Shaping a nanobody against a bacterial HhH-GPD protein

The target is a bacterial HhH-GPD domain-containing protein, and the sequence used here may cover just one domain. The nanobody's site is a largely helical surface with adjoining loops, combining hydrophobic, polar and charged side chains.

Target sequence: MYPRIFKLKFPRVEIAHWTDRYSYTGGDHPLEKLGAAARDRGYLRPTEFLALCRWKTARTVKQCSSNSAQQIQDATQLAFSTGDDRAKIGILRLLAGVDWATASVVLHFCDRQPYPILDFRALWSLGSKQPSSYTFDFWWAYTTFIRQLAGSTGHSMRTIDRALWQYSKEHQPPRRRGVGCRG

Starting nanobody: QVQLVESGGALVQPGGSLRLSCAASGFTFSSYPMRWYRQAPGKEREWVATISSTSDLKAYEDSVKGRFTISRDDARNTVYLQMNSLKPEDTAVYYCAKPNTRGGRILITESWGQGTQVTVSS

Folding the sequences together gives this model.
Amino acid sequence: MYPRIFKLKFPRVEIAHWTDRYSYTGGDHPLEKLGAAARDRGYLRPTEFLALCRWKTARTVKQCSSNSAQQIQDATQLAFSTGDDRAKIGILRLLAGVDWATASVVLHFCDRQPYPILDFRALWSLGSKQPSSYTFDFWWAYTTFIRQLAGSTGHSMRTIDRALWQYSKEHQPPRRRGVGCRG
Amino acid sequence: QVQLVESGGALVQPGGSLRLSCAASGFTFSSYPMRWYRQAPGKEREWVATISSTSDLKAYEDSVKGRFTISRDDARNTVYLQMNSLKPEDTAVYYCAKPNTRGGRILITESWGQGTQVTVSS
Repeated sequence: MYPRIFKLKFPRVEIAHWTDRYSYTGGDHPLEKLGAAARDRGYLRPTEFLALCRWKTARTVKQCSSNSAQQIQDATQLAFSTGDDRAKIGILRLLAGVDWATASVVLHFCDRQPYPILDFRALWSLGSKQPSSYTFDFWWAYTTFIRQLAGSTGHSMRTIDRALWQYSKEHQPPRRRGVGCRG
Repeated sequence: QVQLVESGGALVQPGGSLRLSCAASGFTFSSYPMRWYRQAPGKEREWVATISSTSDLKAYEDSVKGRFTISRDDARNTVYLQMNSLKPEDTAVYYCAKPNTRGGRILITESWGQGTQVTVSS
């Protein structure tokens, strides 16, 4: 358990304030509806999967589009139908174009259990550097921390992600030129 | 009535190989994905591998990828785990599992076998 790795850069009482300012281009309301439909069905259709990938980043969309409808359905159904967190994220990462960050988006919007989105802005708002490569232990420490934050504050995962992203958007120094995605 | 019976566990030296089998009954085997889990002493049960109902998707936990192969024989209602290049950290009780369903929905709970012991020691 790694609570010492993460520390919210702003007071917890300000979560709603930062969420209300959320300004990510493209928004997320269509993804919430898409996620609810996929959660009820138990898997993602190709257009839904690509919408999640594109929302996260345009860079890997071509790779994500190379997955067949059957590959997408099988991987997401298998990931959503287990309680094992290693299985969930490991199975999703078999899909072309899906790394830890994109897999976290799929879980965040579609899984019945609560997962945060793995994002460099969210990590910055928690005082954490983005590691050179993600591991399960890092992702799980991050997930556990955000779940504890959600539980102690009563906010949803979506609300907290919006707050973390927006705070970073307004306070983090600009990254190198040419970066315009969620992570 | 779901029954899953694992077999093939043994004591082997590091670098050795084993093939585990899981005989399934009480459900339409070909319609379900199957999974292998393992539990080392004092540790939580952890996922090892998954195979889809059609065998078109096979997924592995990072530490076993390239060494373990999951397969299935629908005619024999059996799922297998071929384990090569075994290491001491592979020592565990190995379980096969199938997802439960209710009203056509896949649940997050699974039905488990009783397990088979694999011990890798020099």

In the starting model, the nanobody's binding loops CDR1 and CDR2 gather around target Leu78. CDR3 reaches target Asp40, Gln77, Ser81 and Thr82, while the framework meets the stretch around target Asp84. Each variant makes one swap in the baseline, the best design so far. All structures and binding effects here are computed, and would need experiments to confirm them.

Problem: What does A59F do in CDR2?

Solution: It is predicted to be severely damaging. The binder's Ala59 rests against target Ile91 and Leu94, and with phenylalanine the model finds no reliable binding position. Those neighbors are hydrophobic, but they probably leave too little room for a ring.

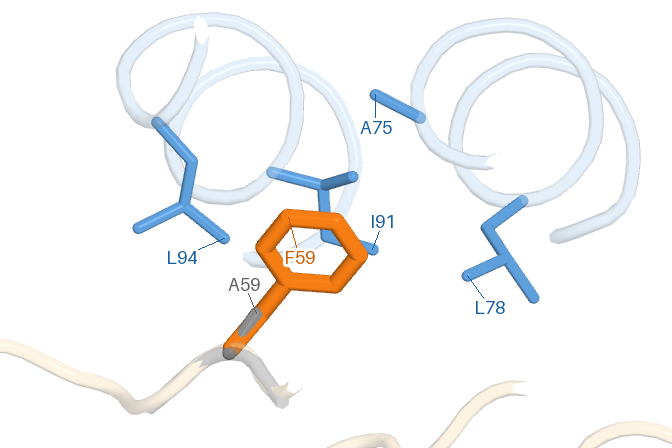
A59F is overlaid on the baseline pose near target Ile91 and Leu94, with the old side chain gray, the new one orange and target residues blue. These views use one predicted model apiece and draw its polar contacts as dashes; the text goes by what most predictions agree on, which may be fewer bonds.

Problem: How does R105H fare in CDR3?

Solution: The swap is predicted to be tolerated, with essentially no change, so the baseline stays. The binder's Arg105 forms a salt bridge with target Asp40 and hydrogen bonds to its backbone, but also lies near the positive target Arg112. Histidine makes no consistent contact. Losing attraction and repulsion together may roughly cancel out.

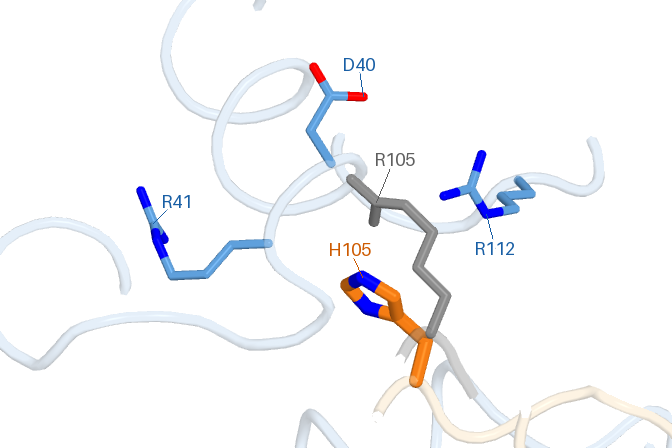
R105H is shown with target Asp40, Arg41 and Arg112.

Problem: What happens with L57F in CDR2?

Solution: A strongly damaging effect is predicted. The binder's Leu57 nestles among target Asp74, Ala75, Leu78 and Leu94, whereas the phenylalanine variant cannot be placed with confidence. A larger, rigid ring probably fits this surface poorly.

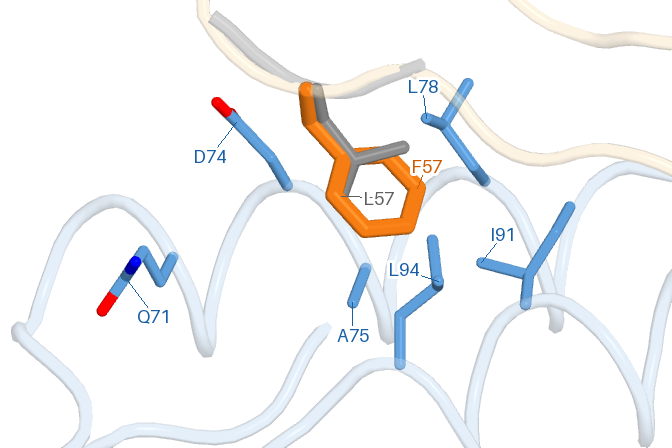
L57F is overlaid on the baseline pose beside target Asp74, Ala75, Leu78 and Leu94.

Problem: What is the effect of R35K in CDR1?

Solution: This swap is predicted to be highly damaging. The binder's Arg35 hydrogen bonds to target Ser81 and the Leu78 backbone, and leans on Thr82. Lysine keeps the charge, yet the complex becomes uncertain. Arginine's reach and broad, hydrogen-donating tip seem to matter more than charge alone.

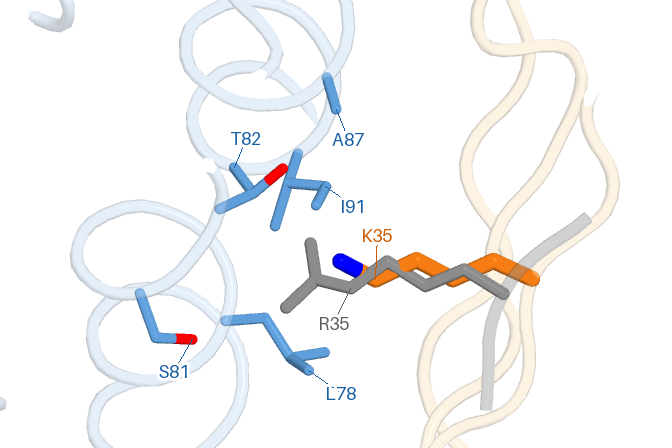
R35K appears with target Leu78, Ser81 and Thr82.

Problem: How does L57I compare with the baseline?

Solution: It is predicted to be advantageous and becomes the new baseline. The binder's Ile57 keeps contact with target Asp74, Ala75 and Leu78 but gives up Leu94. Nearby, binder Asp56 now touches target Asp74, while binder Ala59 loses target Leu94 and binder Arg35 loses its bond to the target Leu78 backbone. Isoleucine branches closer to the backbone and may seat CDR2 better, though these contacts do not clearly explain the gain.

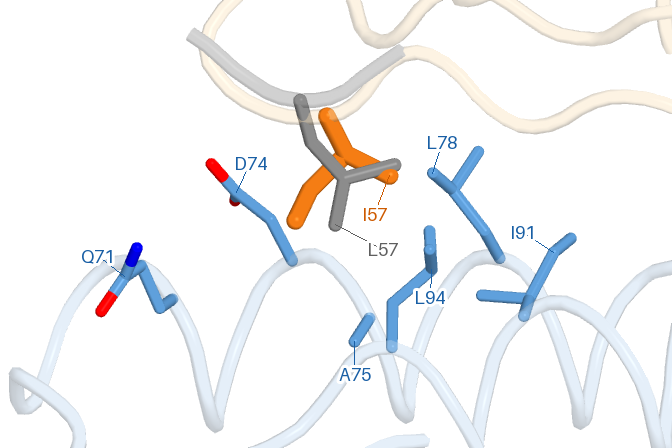
L57I is shown among target Asp74, Ala75, Leu78 and Leu94.

Problem: What comes of I106L in CDR3?

Solution: The prediction is strongly advantageous, and the swap joins L57I in the baseline. Before the swap, binder Ile106 touches only target Ser81. Leucine also reaches target Gln77, and binder Ile108 gains contact with Ser81. Moving the branch outward probably lets the same bulk lie more snugly against the helix.

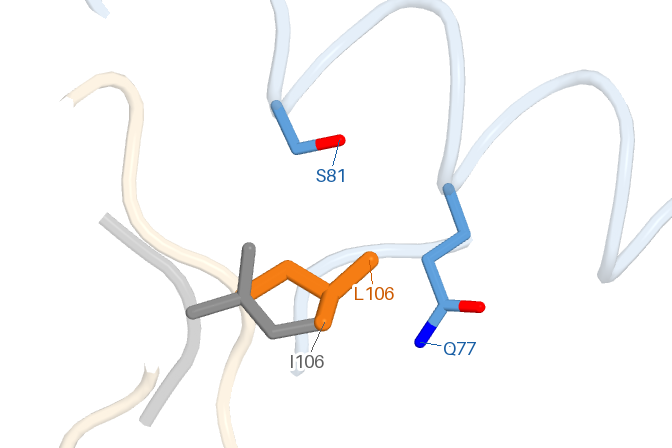
I106L is drawn beside target Gln77 and Ser81.

Problem: Where does I57W leave the design?

Solution: Tryptophan is predicted to be severely damaging. The fit of binder Ile57 against target Asp74, Ala75 and Leu78 gives way to an unreliable pose. Together with the phenylalanine result, this suggests room for a branched aliphatic side chain but not an aromatic one.

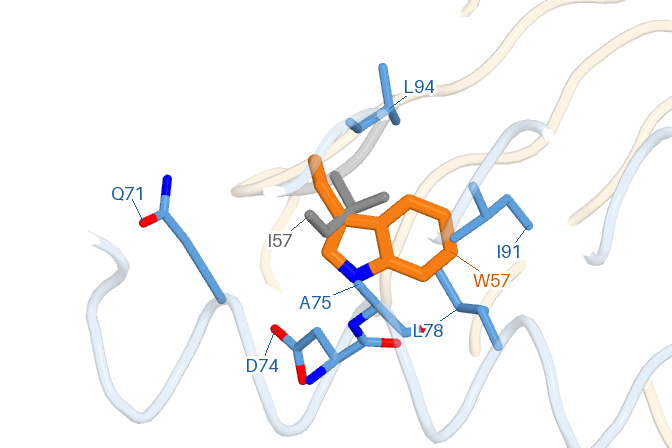
I57W is overlaid on the baseline pose near target Asp74, Ala75 and Leu78.

Problem: What does I108E do in CDR3?

Solution: It is predicted to be very damaging. The binder's Ile108 lies across target Ser81, Thr82 and Gly83. Glutamate touches only Ser81, adding a hydrogen bond there, and binder Thr54 loses its bond to target Asp74. The new bond probably cannot repay the lost packing and the cost of partly shielding a charge from water.

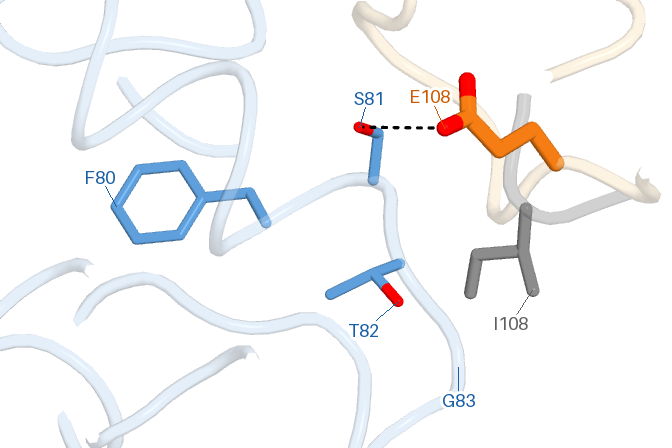
I108E appears with target Ser81, Thr82 and Gly83.

Problem: How does T54S fare in CDR2?

Solution: Serine is predicted to be tolerated, with no clear difference, and the baseline keeps threonine. Both side chains hydrogen bond to target Asp74, which suggests that threonine's extra methyl group adds little here.

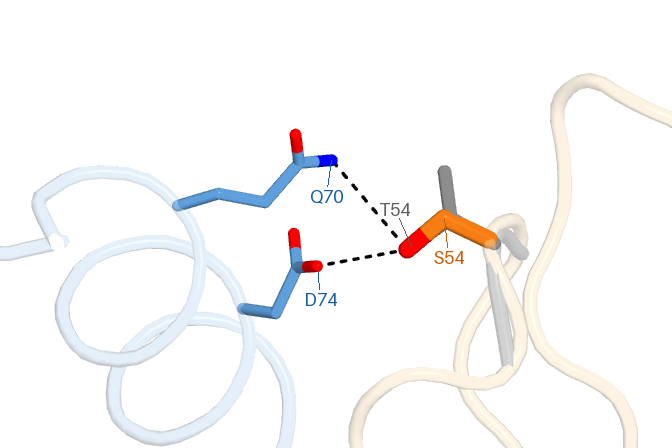
T54S is shown with target Gln70 and Asp74.

Problem: What follows from P33F in CDR1?

Solution: The predicted effect is highly damaging. The binder's Pro33 sits against target Leu78, and the variant has no convincing docked arrangement. Phenylalanine may crowd the helix, or the loop may need proline's rigidity.

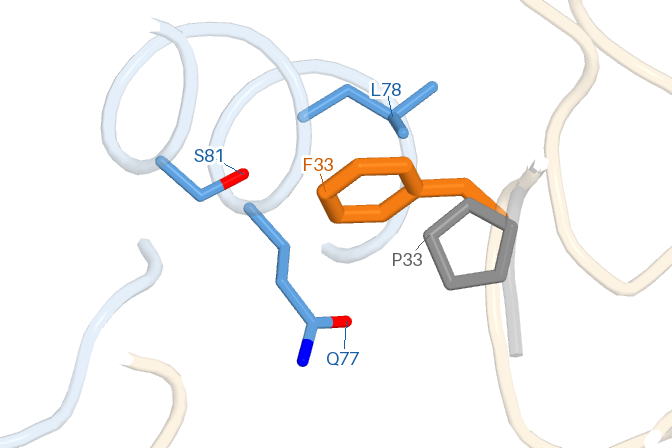
P33F is drawn near target Gln77, Leu78 and Ser81.

Problem: What happens with S52L in CDR2?

Solution: Leucine is predicted to be strongly damaging. The binder's small Ser52 lies against target Asp74, and after the swap the nanobody's placement is uncertain. A bulkier, nonpolar group is probably a poor match so close to a carboxylate.

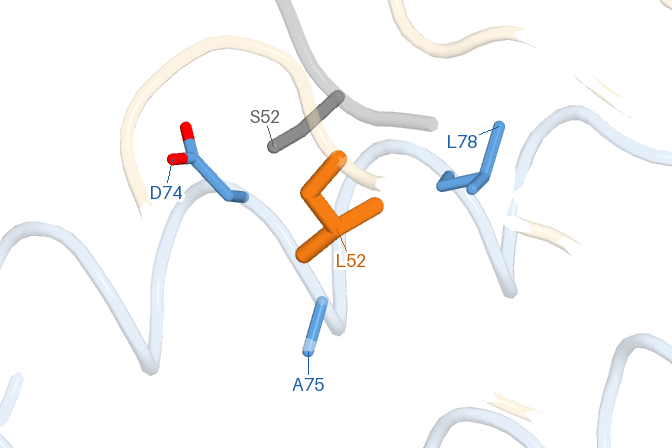
S52L appears beside target Asp74, Ala75 and Leu78.

Problem: How does R35L compare with the baseline?

Solution: This variant is predicted to be severely damaging. In the baseline, binder Arg35 still hydrogen bonds to target Ser81 and touches Thr82. Leucine's side chain cannot make that bond, and no trustworthy pose emerges. As with lysine, the likely issue is losing arginine's length and bonding geometry.

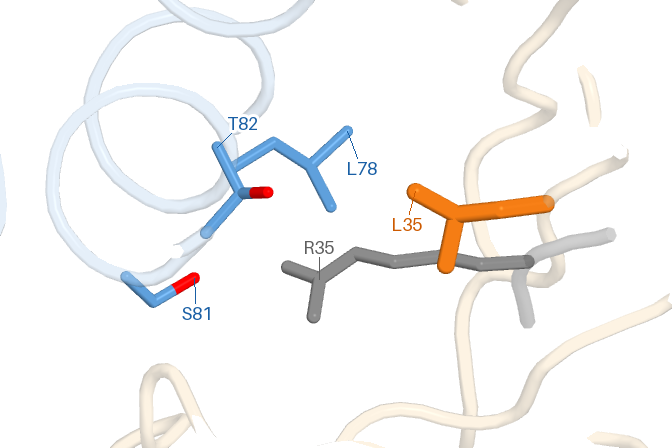
R35L is shown with target Leu78, Ser81 and Thr82.

Problem: What is the effect of L107N in CDR3?

Solution: Asparagine is predicted to be very damaging. The binder's Leu107 only grazes target Ser81, yet replacing it leaves the binding mode unresolved. Direct contacts do not explain this, though leucine may help hold CDR3 in shape.

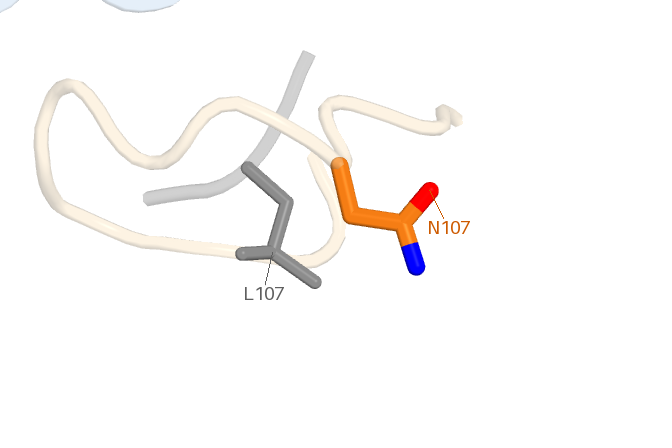
L107N is overlaid on the baseline pose, with no target residue near enough to draw.

Problem: What comes of R105E in CDR3?

Solution: It is predicted to be damaging. In the current baseline, binder Arg105 hydrogen bonds to the backbone of target Arg39 and Asp40, near the like-charged Arg112. In the variant, binder Glu105 and Gly104 form backbone hydrogen bonds with target Arg112, and binder Arg35 gains one to the target Ser81 backbone. However, binder Leu106 comes away from target Gln77 and Ser81. Since histidine is tolerated without steady contacts, that lost packing is a likelier cause than losing arginine's own bonds.

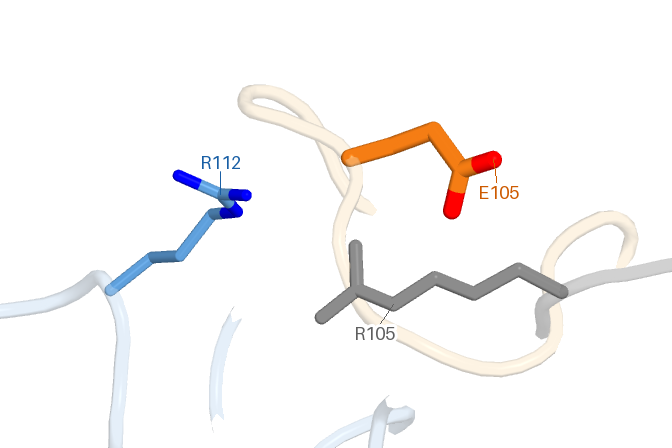
R105E is shown near target Arg112, with the old binder overlaid on the new pose.

Problem: What does D56V do in CDR2?

Solution: Valine is predicted to be advantageous and enters the baseline. The binder's Asp56 presses against target Asp74, bringing negative charges together, whereas Val56 rests on target Gln70 and Gln71. Binder Ser52 gains a hydrogen bond to target Asp74 and contact with Leu78, and binder Thr54 reaches target Gln70. Less repulsion and a closer CDR2 fit apparently outweigh the losses: binder Glu61's salt bridge to target Arg86, and binder Ile108's contact with target Ser81.

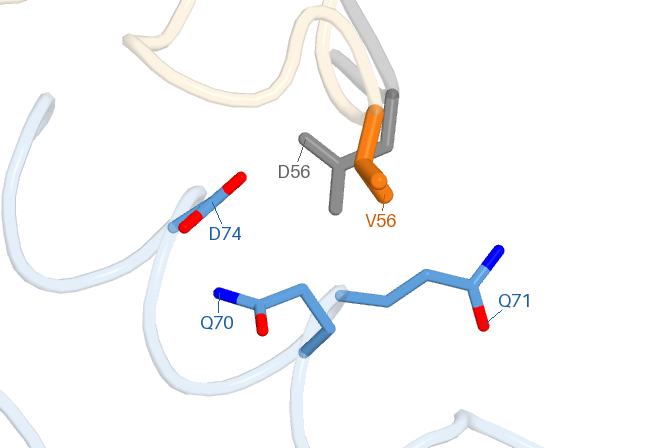
D56V is drawn with target Gln70, Gln71 and Asp74.

The best design overall is D56V+L57I+I106L. It is predicted to be far better than the start, and its interface is modelled with confidence.

Final nanobody: QVQLVESGGALVQPGGSLRLSCAASGFTFSSYPMRWYRQAPGKEREWVATISSTSVIKAYEDSVKGRFTISRDDARNTVYLQMNSLKPEDTAVYYCAKPNTRGGRLLITESWGQGTQVTVSS

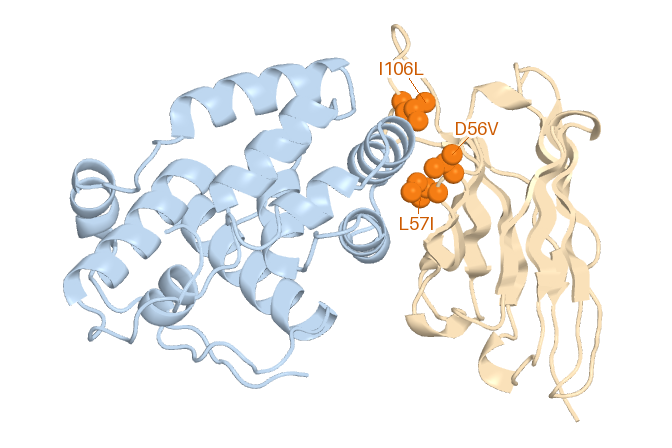
The whole final complex shows the target in pale blue, the binder in pale orange and the side chains of D56V+L57I+I106L as orange spheres.

So what does this target want? Along the target helix from Gln70 to Ser81, the predictions favor modest hydrophobic side chains with the appropriate branching: binder Val56, Ile57 and Leu106, with Ile108 on the adjoining loop. Around target Asp74, they favor small hydroxyl groups, with serine at binder position 52 and threonine or serine at 54. They also favor keeping binder Arg35 for target Ser81 and Thr82, compact binder Pro33 and Ala59 against target Leu78 and Ile91 respectively, and binder Leu107 despite its minimal contact. Binder Trp47 and Thr50 also pack against the target, though no variant tests them.

The predictions argue against aromatic rings at binder positions 33, 57 and 59, leucine at 52, lysine or leucine at 35, asparagine at 107, and negative charge at 56, 105 or 108.